# Designing a minibinder for a Eubacteriales RNA 2',3'-cyclic phosphodiesterase

A lone tryptophan sits among phenylalanines, histidines and arginines at this site on the target, an RNA 2',3'-cyclic phosphodiesterase from Eubacteriales. All structures and binding effects here are computed predictions, not measurements.

Target sequence: MRLFISINFNEEICNKIYDAICEIKKISNKGNFSRKENLHVTLAFLGEINPEDVDKIKACMDRVKGENFDMHIQGLGRFKRTGFDIYWIGIEQSHAMNKLHALLNNELNDNGFPVELREFKPHLTLGRQVICHYQEAKKIIEDLGLIIQPVNKFSLMLSERKNGKLTYTELYTKNI

Starting binder, 78 residues: MTLFQRRLLRLRRRIRRNPTAEDLEELEDIEEEYLDSVPFGGDDDGDGGSEEVTEDYELYEAFKEYMESRLREQERRQ

Backbone model:
């Protein structure tokens, strides 16, 4: 099973972000943009996990003693590639968010699960293989204004292909 | 070696020289999942990837080009 742990958005915020994605899509020559139902911020990617270990991961999540916080959307960024770009929205790092990430990854590591060693830079992926006027897309994201997601839970997600589409299914949710 | 590099290497070893369309889908899923976890930086019109992210993505791009080329060759033979 491919598993990851994420913070998800409420419906109202998902709709606002997805409307902005649709506006960027309209001015883009090409792009594989995120579907509304797949919008999230990843805390940990676990990779291939034996189904027998899922309860151990849930137990790791249960031991995390994080704090509630507000997640603030920052501006548009890109990772430039020859002939196409990857578009993302930055997430402001708060002390509470960094603590949640650190506690979660320490629990996973202490229980023999892989820990990502790269610096934590939370973001929301908007699209890949994007060909677009970046400054116009940046303006669209700026025009969203202040977007704040209250965070009081995080979820274990299954990543699988269903009907030819990459689909994320919530397996377990821990209230902070 | 990063989890991303391990996933790419495992896929490369499995397909050897005979990729399928499903293998290309798996590669694209690996990319999508990778992009959700990478440390993107900068909010300017600069490069949002670190040197490590750039190296990982170059490996992905080379492997994708190889698989697509092999799939085109297989289709011409059929």
């Amino acid at each position: 099973m491919r598993l990851f742990i994420s913070i998800n958005f409420n419906e109202e915020i998902c709709n606002k972000i997805y409307d902005a994605i649709c506006e960027i899509k309209k001015i883009s020559n090409k792009g594989n943009f995120s579907r509304k139902e797949n919008l999230h911020v990843t805390l940990a990617f676990l990779g291939e996990i034996n189904p027998e270990d899922v309860d151990k991961i849930k137990a790791c999540m249960d031991r995390v003693k994080g704090e509630n916080f507000d997640m603030h959307i920052q501006g548009l960024g890109r990772f430039k590639r020859t002939g196409f770009d990857i578009y993302w929205i930055g997430i402001e790092q708060s002390h509470a968010m960094n603590k949640l990430h650190a506690l979660l990854n320490n629990e996973l590591n202490d229980n023999g699960f892989p820990v990502e060693l790269r610096e934590f830079k939370p973001h929301l992926t908007l699209g890949r293989q994007v060909i677009c006027h970046y400054q116009e897309a940046k303006k669209i994201i700026e025009d969203l204004g202040l977007i704040i997601q209250p965070v009081n839970k995080f979820s274990l997600m299954l990543s699988e292909r269903k009907n030819g589409k990459l689909t994320y299914t919530e397996l377990y949710t821990k209230n902070i | 070696m990063t989890l991303f590099q391990r996933r790419l290497l495992r896929l490369r070893r499995r397909i050897r020289r005979n990729p399928t369309a499903e293998d290309l889908e798996e590669l694209e899923d690996i990319e999508e999942e990778y992009l959700d976890s990478v440390p993107f930086g900068g909010d300017d019109d600069g490069d949002g990837g670190s040197e490590e992210v750039t190296e990982d993505y170059e490996l992905y791009e080379a492997f994708k080009e190889y698989m697509e080329s092999r799939l085109r060759e297989q289709e011409r033979r059929q």

Every substitution is in the binder. Each variant is built on and compared with the baseline, the best design so far.

## Variant 1

Is p.Glu25Ile/p.Tyr57Asp/p.Glu61Tyr a gain or a loss for binding?

Result: A large predicted loss. In baseline helix 2, Glu25 rests against target Arg161. In helix 3, Tyr57 lies against target Phe79, Arg81, Phe84 and Ile86, and Glu61 forms a salt bridge with Arg81. The variant cannot be docked reliably, so its contacts are unknown. Losing an aromatic ring and a charge pair together may be responsible.

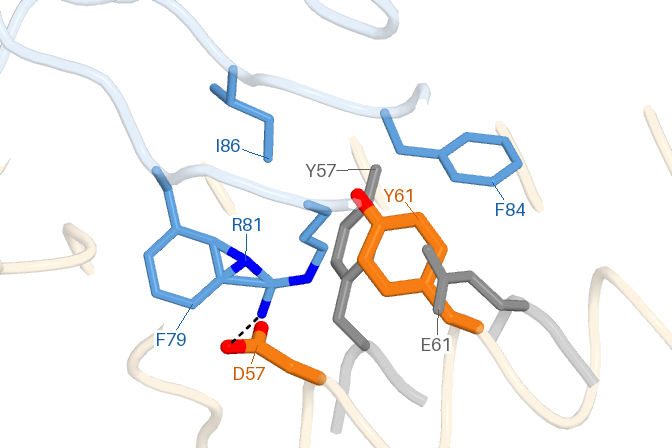
Binder p.Tyr57Asp/p.Glu61Tyr near target Phe79, Arg81, Phe84 and Ile86, with old side chains gray, new ones orange and target residues blue. Only one of the repeated predictions is pictured each time, with dashes for its possible hydrogen bonds; a bond that most other predictions lack is treated as absent in the text.

## Variant 2

Would you keep p.Glu28Met or drop it?

Result: Either way; predicted binding hardly shifts, so the baseline stays. Glu28 in helix 2 only grazes target Arg128. Methionine gives up the charge and shows a backbone hydrogen bond to that arginine, without evident benefit.

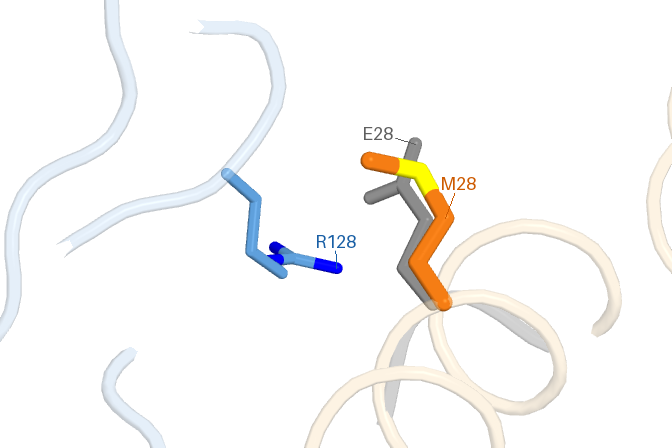
Binder p.Glu28Met beside target Arg128.

## Variant 3

Will p.Glu25Gln/p.Asp47Lys/p.Glu52Asp let the binder engage the target more strongly?

Result: No, about as strongly, by prediction. Gln25 still meets target Arg161, and Asp52 in helix 3 still meets target Arg118. In the loop, Lys47 loses the contact that aspartate makes with target Phe79, and Gly48 loses its backbone hydrogen bond to target Arg78. These loop contacts seem dispensable here.

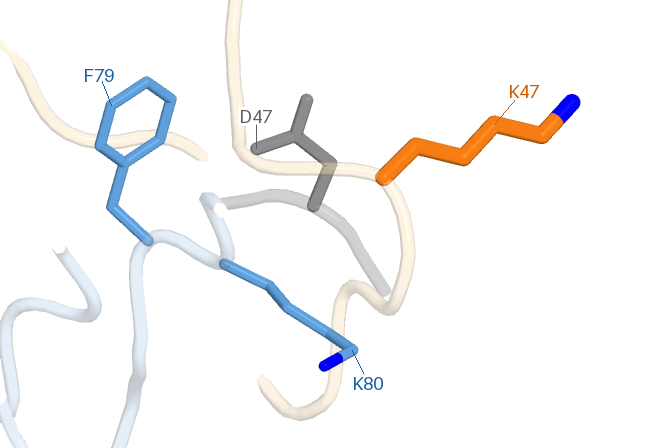
Binder p.Asp47Lys near target Phe79 and Lys80.

## Variant 4

Does p.Glu25Arg/p.Asp29Glu/p.Phe40Ile help or hurt?

Result: Predicted binding suffers badly. Arg25 puts a positive charge beside target Arg161, although Glu29 keeps the salt bridge there and adds one to target Arg2. In the loop, Phe40 touches target Phe79, Ile86, Trp88 and His123, while isoleucine reaches only the last two. Repulsion and reduced packing are both plausible causes.

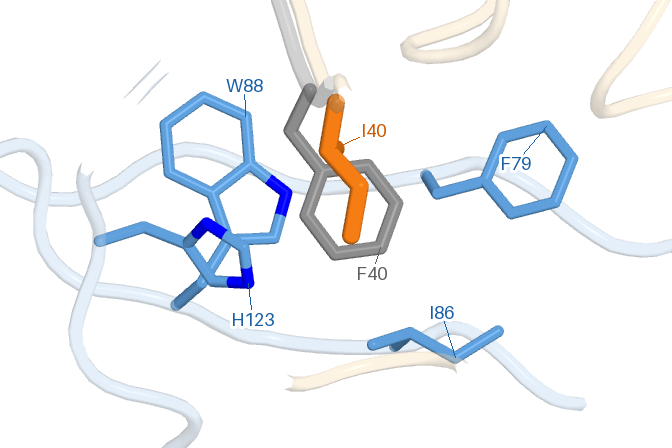
Binder p.Phe40Ile with target Phe79, Ile86, Trp88 and His123.

## Variant 5

Is p.Glu58Gln worth keeping?

Result: It makes little difference to modelled binding, and the baseline stands. This helix 3 position merely brushes target Arg81, whether charged or neutral. A new salt bridge between binder Asp44 and target Lys138 brings no apparent gain.

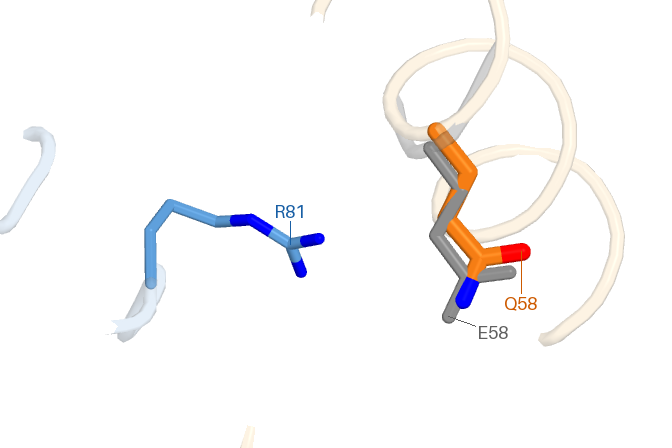
Binder p.Glu58Gln near target Arg81.

## Variant 6

Does p.Glu32Ala/p.Glu33Asp/p.Phe40Val strengthen the binder's hold?

Result: No, the predicted hold is about the same. In helix 2, Ala32 gives up a salt bridge to target Arg128 and most contact with target Leu166. Asp33 keeps the salt bridge to target Arg2 but loses a hydrogen bond to target Ser159. Val40 still reaches target Phe79 and Trp88, so a smaller side chain can be tolerated there, at least in this combination.

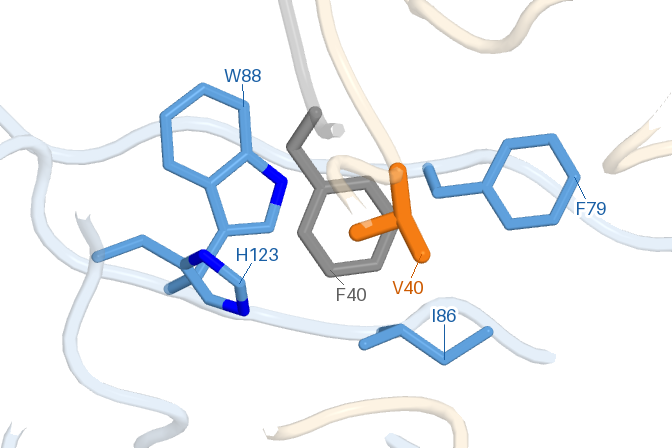
Binder p.Phe40Val with target Phe79, Ile86, Trp88 and His123.

## Variant 7

Is p.Tyr57Phe a gain or a loss?

Result: A loss, in the prediction. Without the hydroxyl, the ring stays against target Phe79 and Ile86 but loses Arg81 and Phe84. Tyrosine's extra reach and polar tip probably suit this partly greasy, partly charged patch.

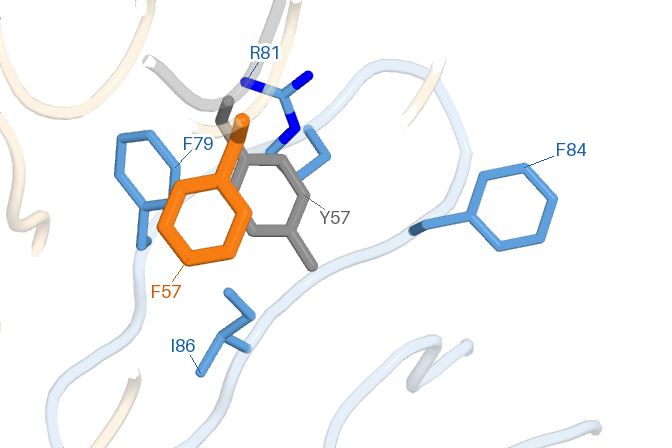
Binder p.Tyr57Phe with target Phe79, Arg81, Phe84 and Ile86.

## Variant 8

Should p.Glu33Asn stay or go?

Result: It should go; predicted binding weakens. Asparagine still touches target Phe45 but loses both the Arg2 salt bridge and the Ser159 hydrogen bond. Similarly sized aspartate keeps that bridge and is tolerated in variant 6, which suggests that the charge matters most.

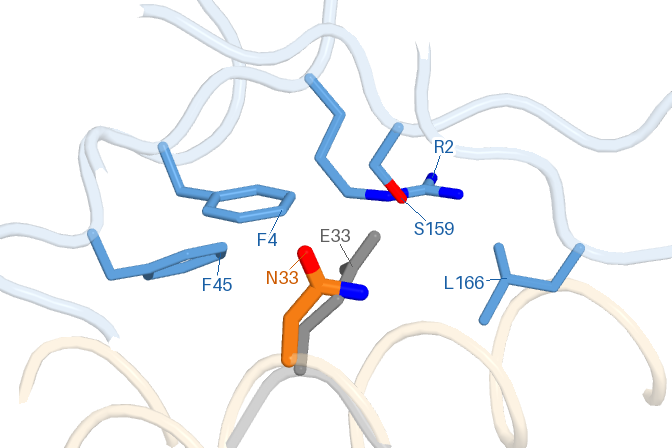
Binder p.Glu33Asn with target Arg2, Phe4, Phe45, Ser159 and Leu166.

## Variant 9

Will p.Gly46Asn make the binder engage more strongly?

Result: Yes, more strongly, as modelled, and this becomes the baseline. Both residues only skim target Arg78, so the contacts do not explain the gain. Replacing a glycine might restrain this flexible loop.

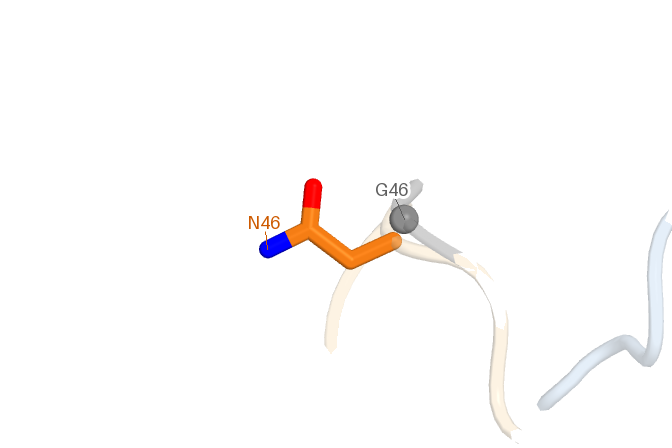
Binder p.Gly46Asn, with no target residue close enough to be drawn.

## Variant 10

Does binding gain or lose from p.Glu33Ala/p.Phe40Leu/p.Asp44Glu?

Result: It is predicted to lose heavily. Ala33 retains target Phe45 but neither polar link, to Arg2 or Ser159. Leu40 keeps target Trp88 and His123 while losing Phe79 and Ile86. In the loop, Glu44 gains a backbone hydrogen bond to target Tyr134. The missing charge at 33 echoes variant 8, but may not be the whole cause.

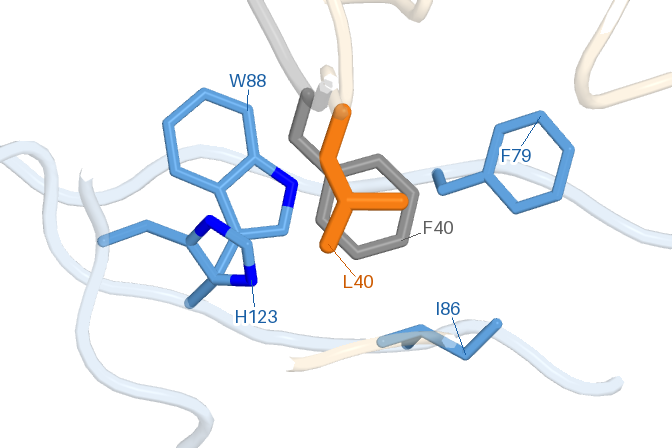
Binder p.Phe40Leu with target Phe79, Ile86, Trp88 and His123.

## Variant 11

Would you carry p.Glu25Asp/p.Glu32Tyr/p.Glu61Arg forward?

Result: No; predicted binding falls sharply. Asp25 gains a salt bridge to target Arg161. Tyr32 still lies against target Arg128 and Leu166, without glutamate's salt bridge. Arg61 trades its bridge to target Arg81 for contact with Phe84, though binder Glu58 now pairs with Arg81. The charge reversal or the bulky tyrosine could be to blame.

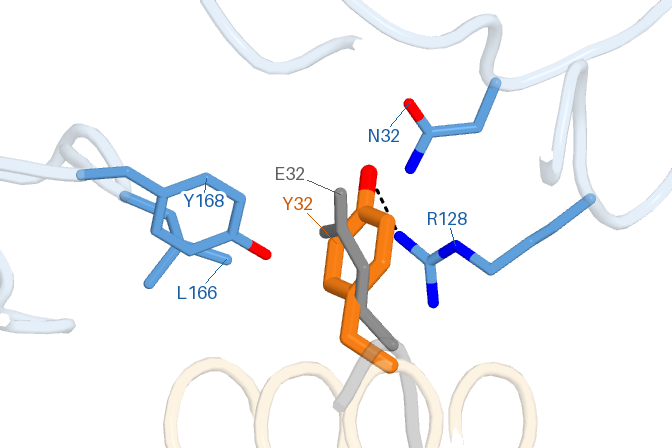
Binder p.Glu32Tyr with target Asn32, Arg128, Leu166 and Tyr168.

## Variant 12

Can p.Arg7Phe/p.Glu25Gln/p.Gln74Arg tighten binding?

Result: No, binding is expected to weaken. In helix 1, Arg7 rests on target Phe45 near the like-charged Arg2. Phenylalanine removes that repulsion but shifts to target Gly47 and Glu48. Gln25 still meets target Arg161, and position 74 in helix 3 has no lasting contact before or after. Binder Glu31 also loses its packing against target Arg128. No single cause is isolated.

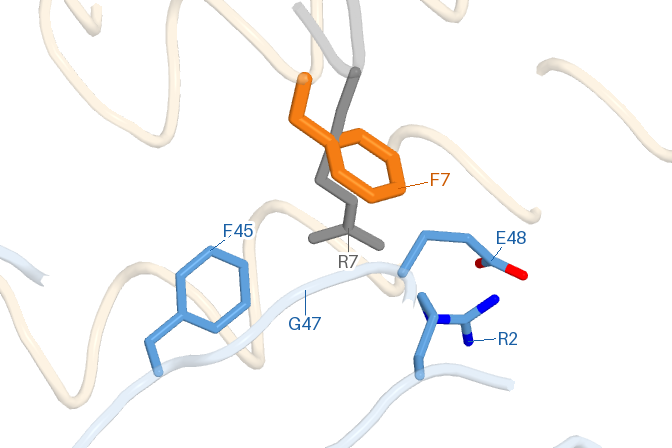
Binder p.Arg7Phe with target Arg2, Phe45, Gly47 and Glu48.

## Variant 13

Is p.Glu33Asp/p.Val38Asn/p.Tyr57Phe a step forward or back?

Result: A long step back for predicted binding. Asp33 keeps target Arg2 but loses Ser159, and Phe57 again loses target Arg81 and Phe84. In the loop, Asn38 replaces a valine's faint contacts with a hydrogen bond to the target Glu119 backbone and contact with Lys121. Binder Asp36 swaps its hydrogen bond from target Thr125 to Thr42. Phe57, unfavorable alone, probably contributes.

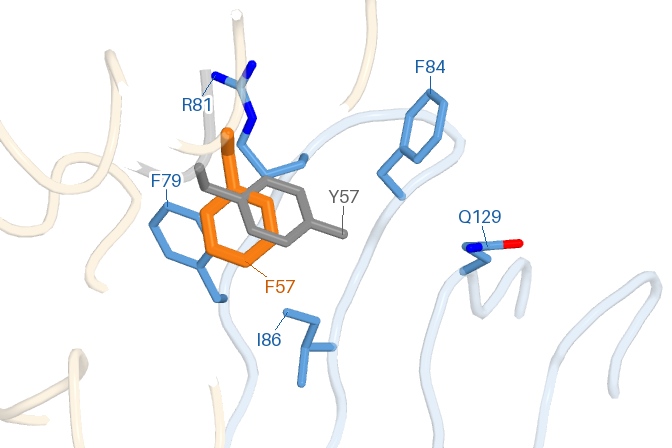
Binder p.Tyr57Phe with target Phe79, Arg81, Phe84, Ile86 and Gln129.

## Variant 14

Would you keep or drop p.Glu33Tyr/p.Pro39Leu/p.Gly41Val?

Result: Drop it; modelled binding is much weaker. Tyr33 spreads across target Arg2, Phe4, Phe45 and Gly47 and hydrogen-bonds to the Gly47 backbone, but cannot form a salt bridge. In the loop, Leu39 keeps target Lys121 and loses Arg118, while Val41 loses glycine's faint contacts. Replacing proline and glycine may also disturb the loop's shape.

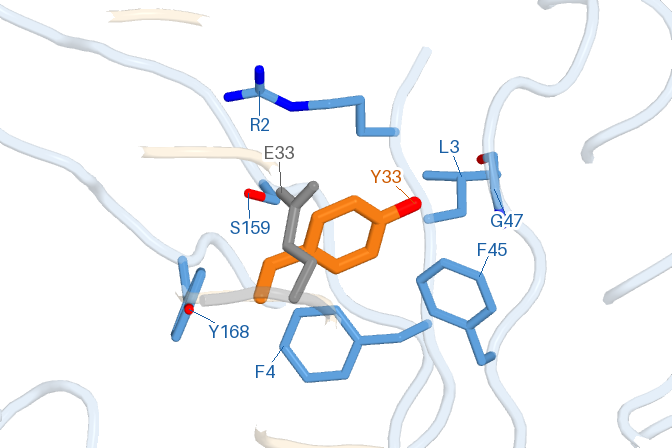
Binder p.Glu33Tyr with target Arg2, Leu3, Phe4, Phe45, Gly47, Ser159 and Tyr168.

## Variant 15

Will p.Glu32Ile/p.Tyr34Phe/p.Asp45Thr let the binder engage more strongly?

Result: Yes, by prediction, and it becomes the baseline. Ile32 lies against target Arg128 and Leu166 without the former salt bridge, while binder Glu28 now pairs with target Arg128 and Arg161. Phe34 in helix 2 loses a hydrogen bond to target Arg118, and Thr45 in the loop lets go of target Tyr134 and Lys138. Isoleucine may suit the leucine and arginine's hydrocarbon stem while Glu28 supplies the charge, but no substitution is tested alone.

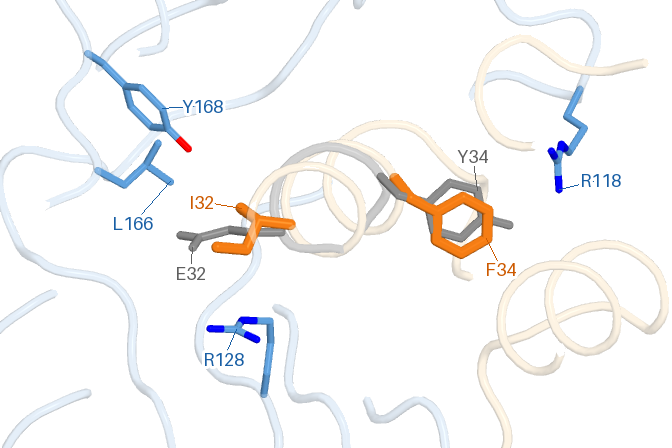
Binder p.Glu32Ile/p.Tyr34Phe with target Arg118, Arg128, Leu166 and Tyr168.

## The resulting design

Variant 15 is the best overall, carrying p.Glu32Ile/p.Tyr34Phe/p.Asp45Thr/p.Gly46Asn. It is predicted to bind far better than the start, with a confidently modelled interface.

Final sequence: MTLFQRRLLRLRRRIRRNPTAEDLEELEDIEIEFLDSVPFGGDDTNDGGSEEVTEDYELYEAFKEYMESRLREQERRQ

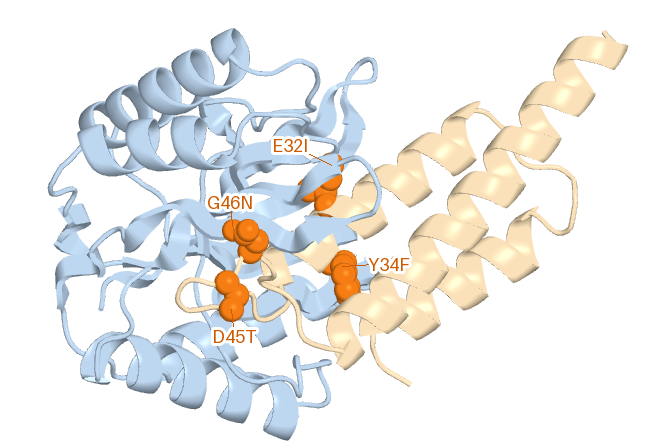
The whole final complex, with the target pale blue, the binder pale orange and side chains that differ from the start as orange spheres.

## What does this target want from a binder?

The predictions favor acids facing the target's arginines. The best-supported is Glu33 against Arg2. Binder Glu28, Asp29 and Glu31 cover Arg128 and Arg161, while Asp56 pairs with Arg118 and Glu61 with Arg81.

They also favor tyrosine at binder position 57, spanning target Phe79, Arg81 and Ile86. Position 40 suits a hydrophobic residue reaching target Phe79 and Trp88, as phenylalanine and valine do. Asparagine beats glycine at 46, and isoleucine fits at 32, though only tested in combination. Binder Leu35 against target Ile86 and Asp36 bonded to target His40 and Thr125 are central contacts, but neither is varied.

The models argue against removing the charge at 33 or the hydroxyl at 57. With less certainty, they disfavor arginine at 25 or 61, beside the target's own arginines.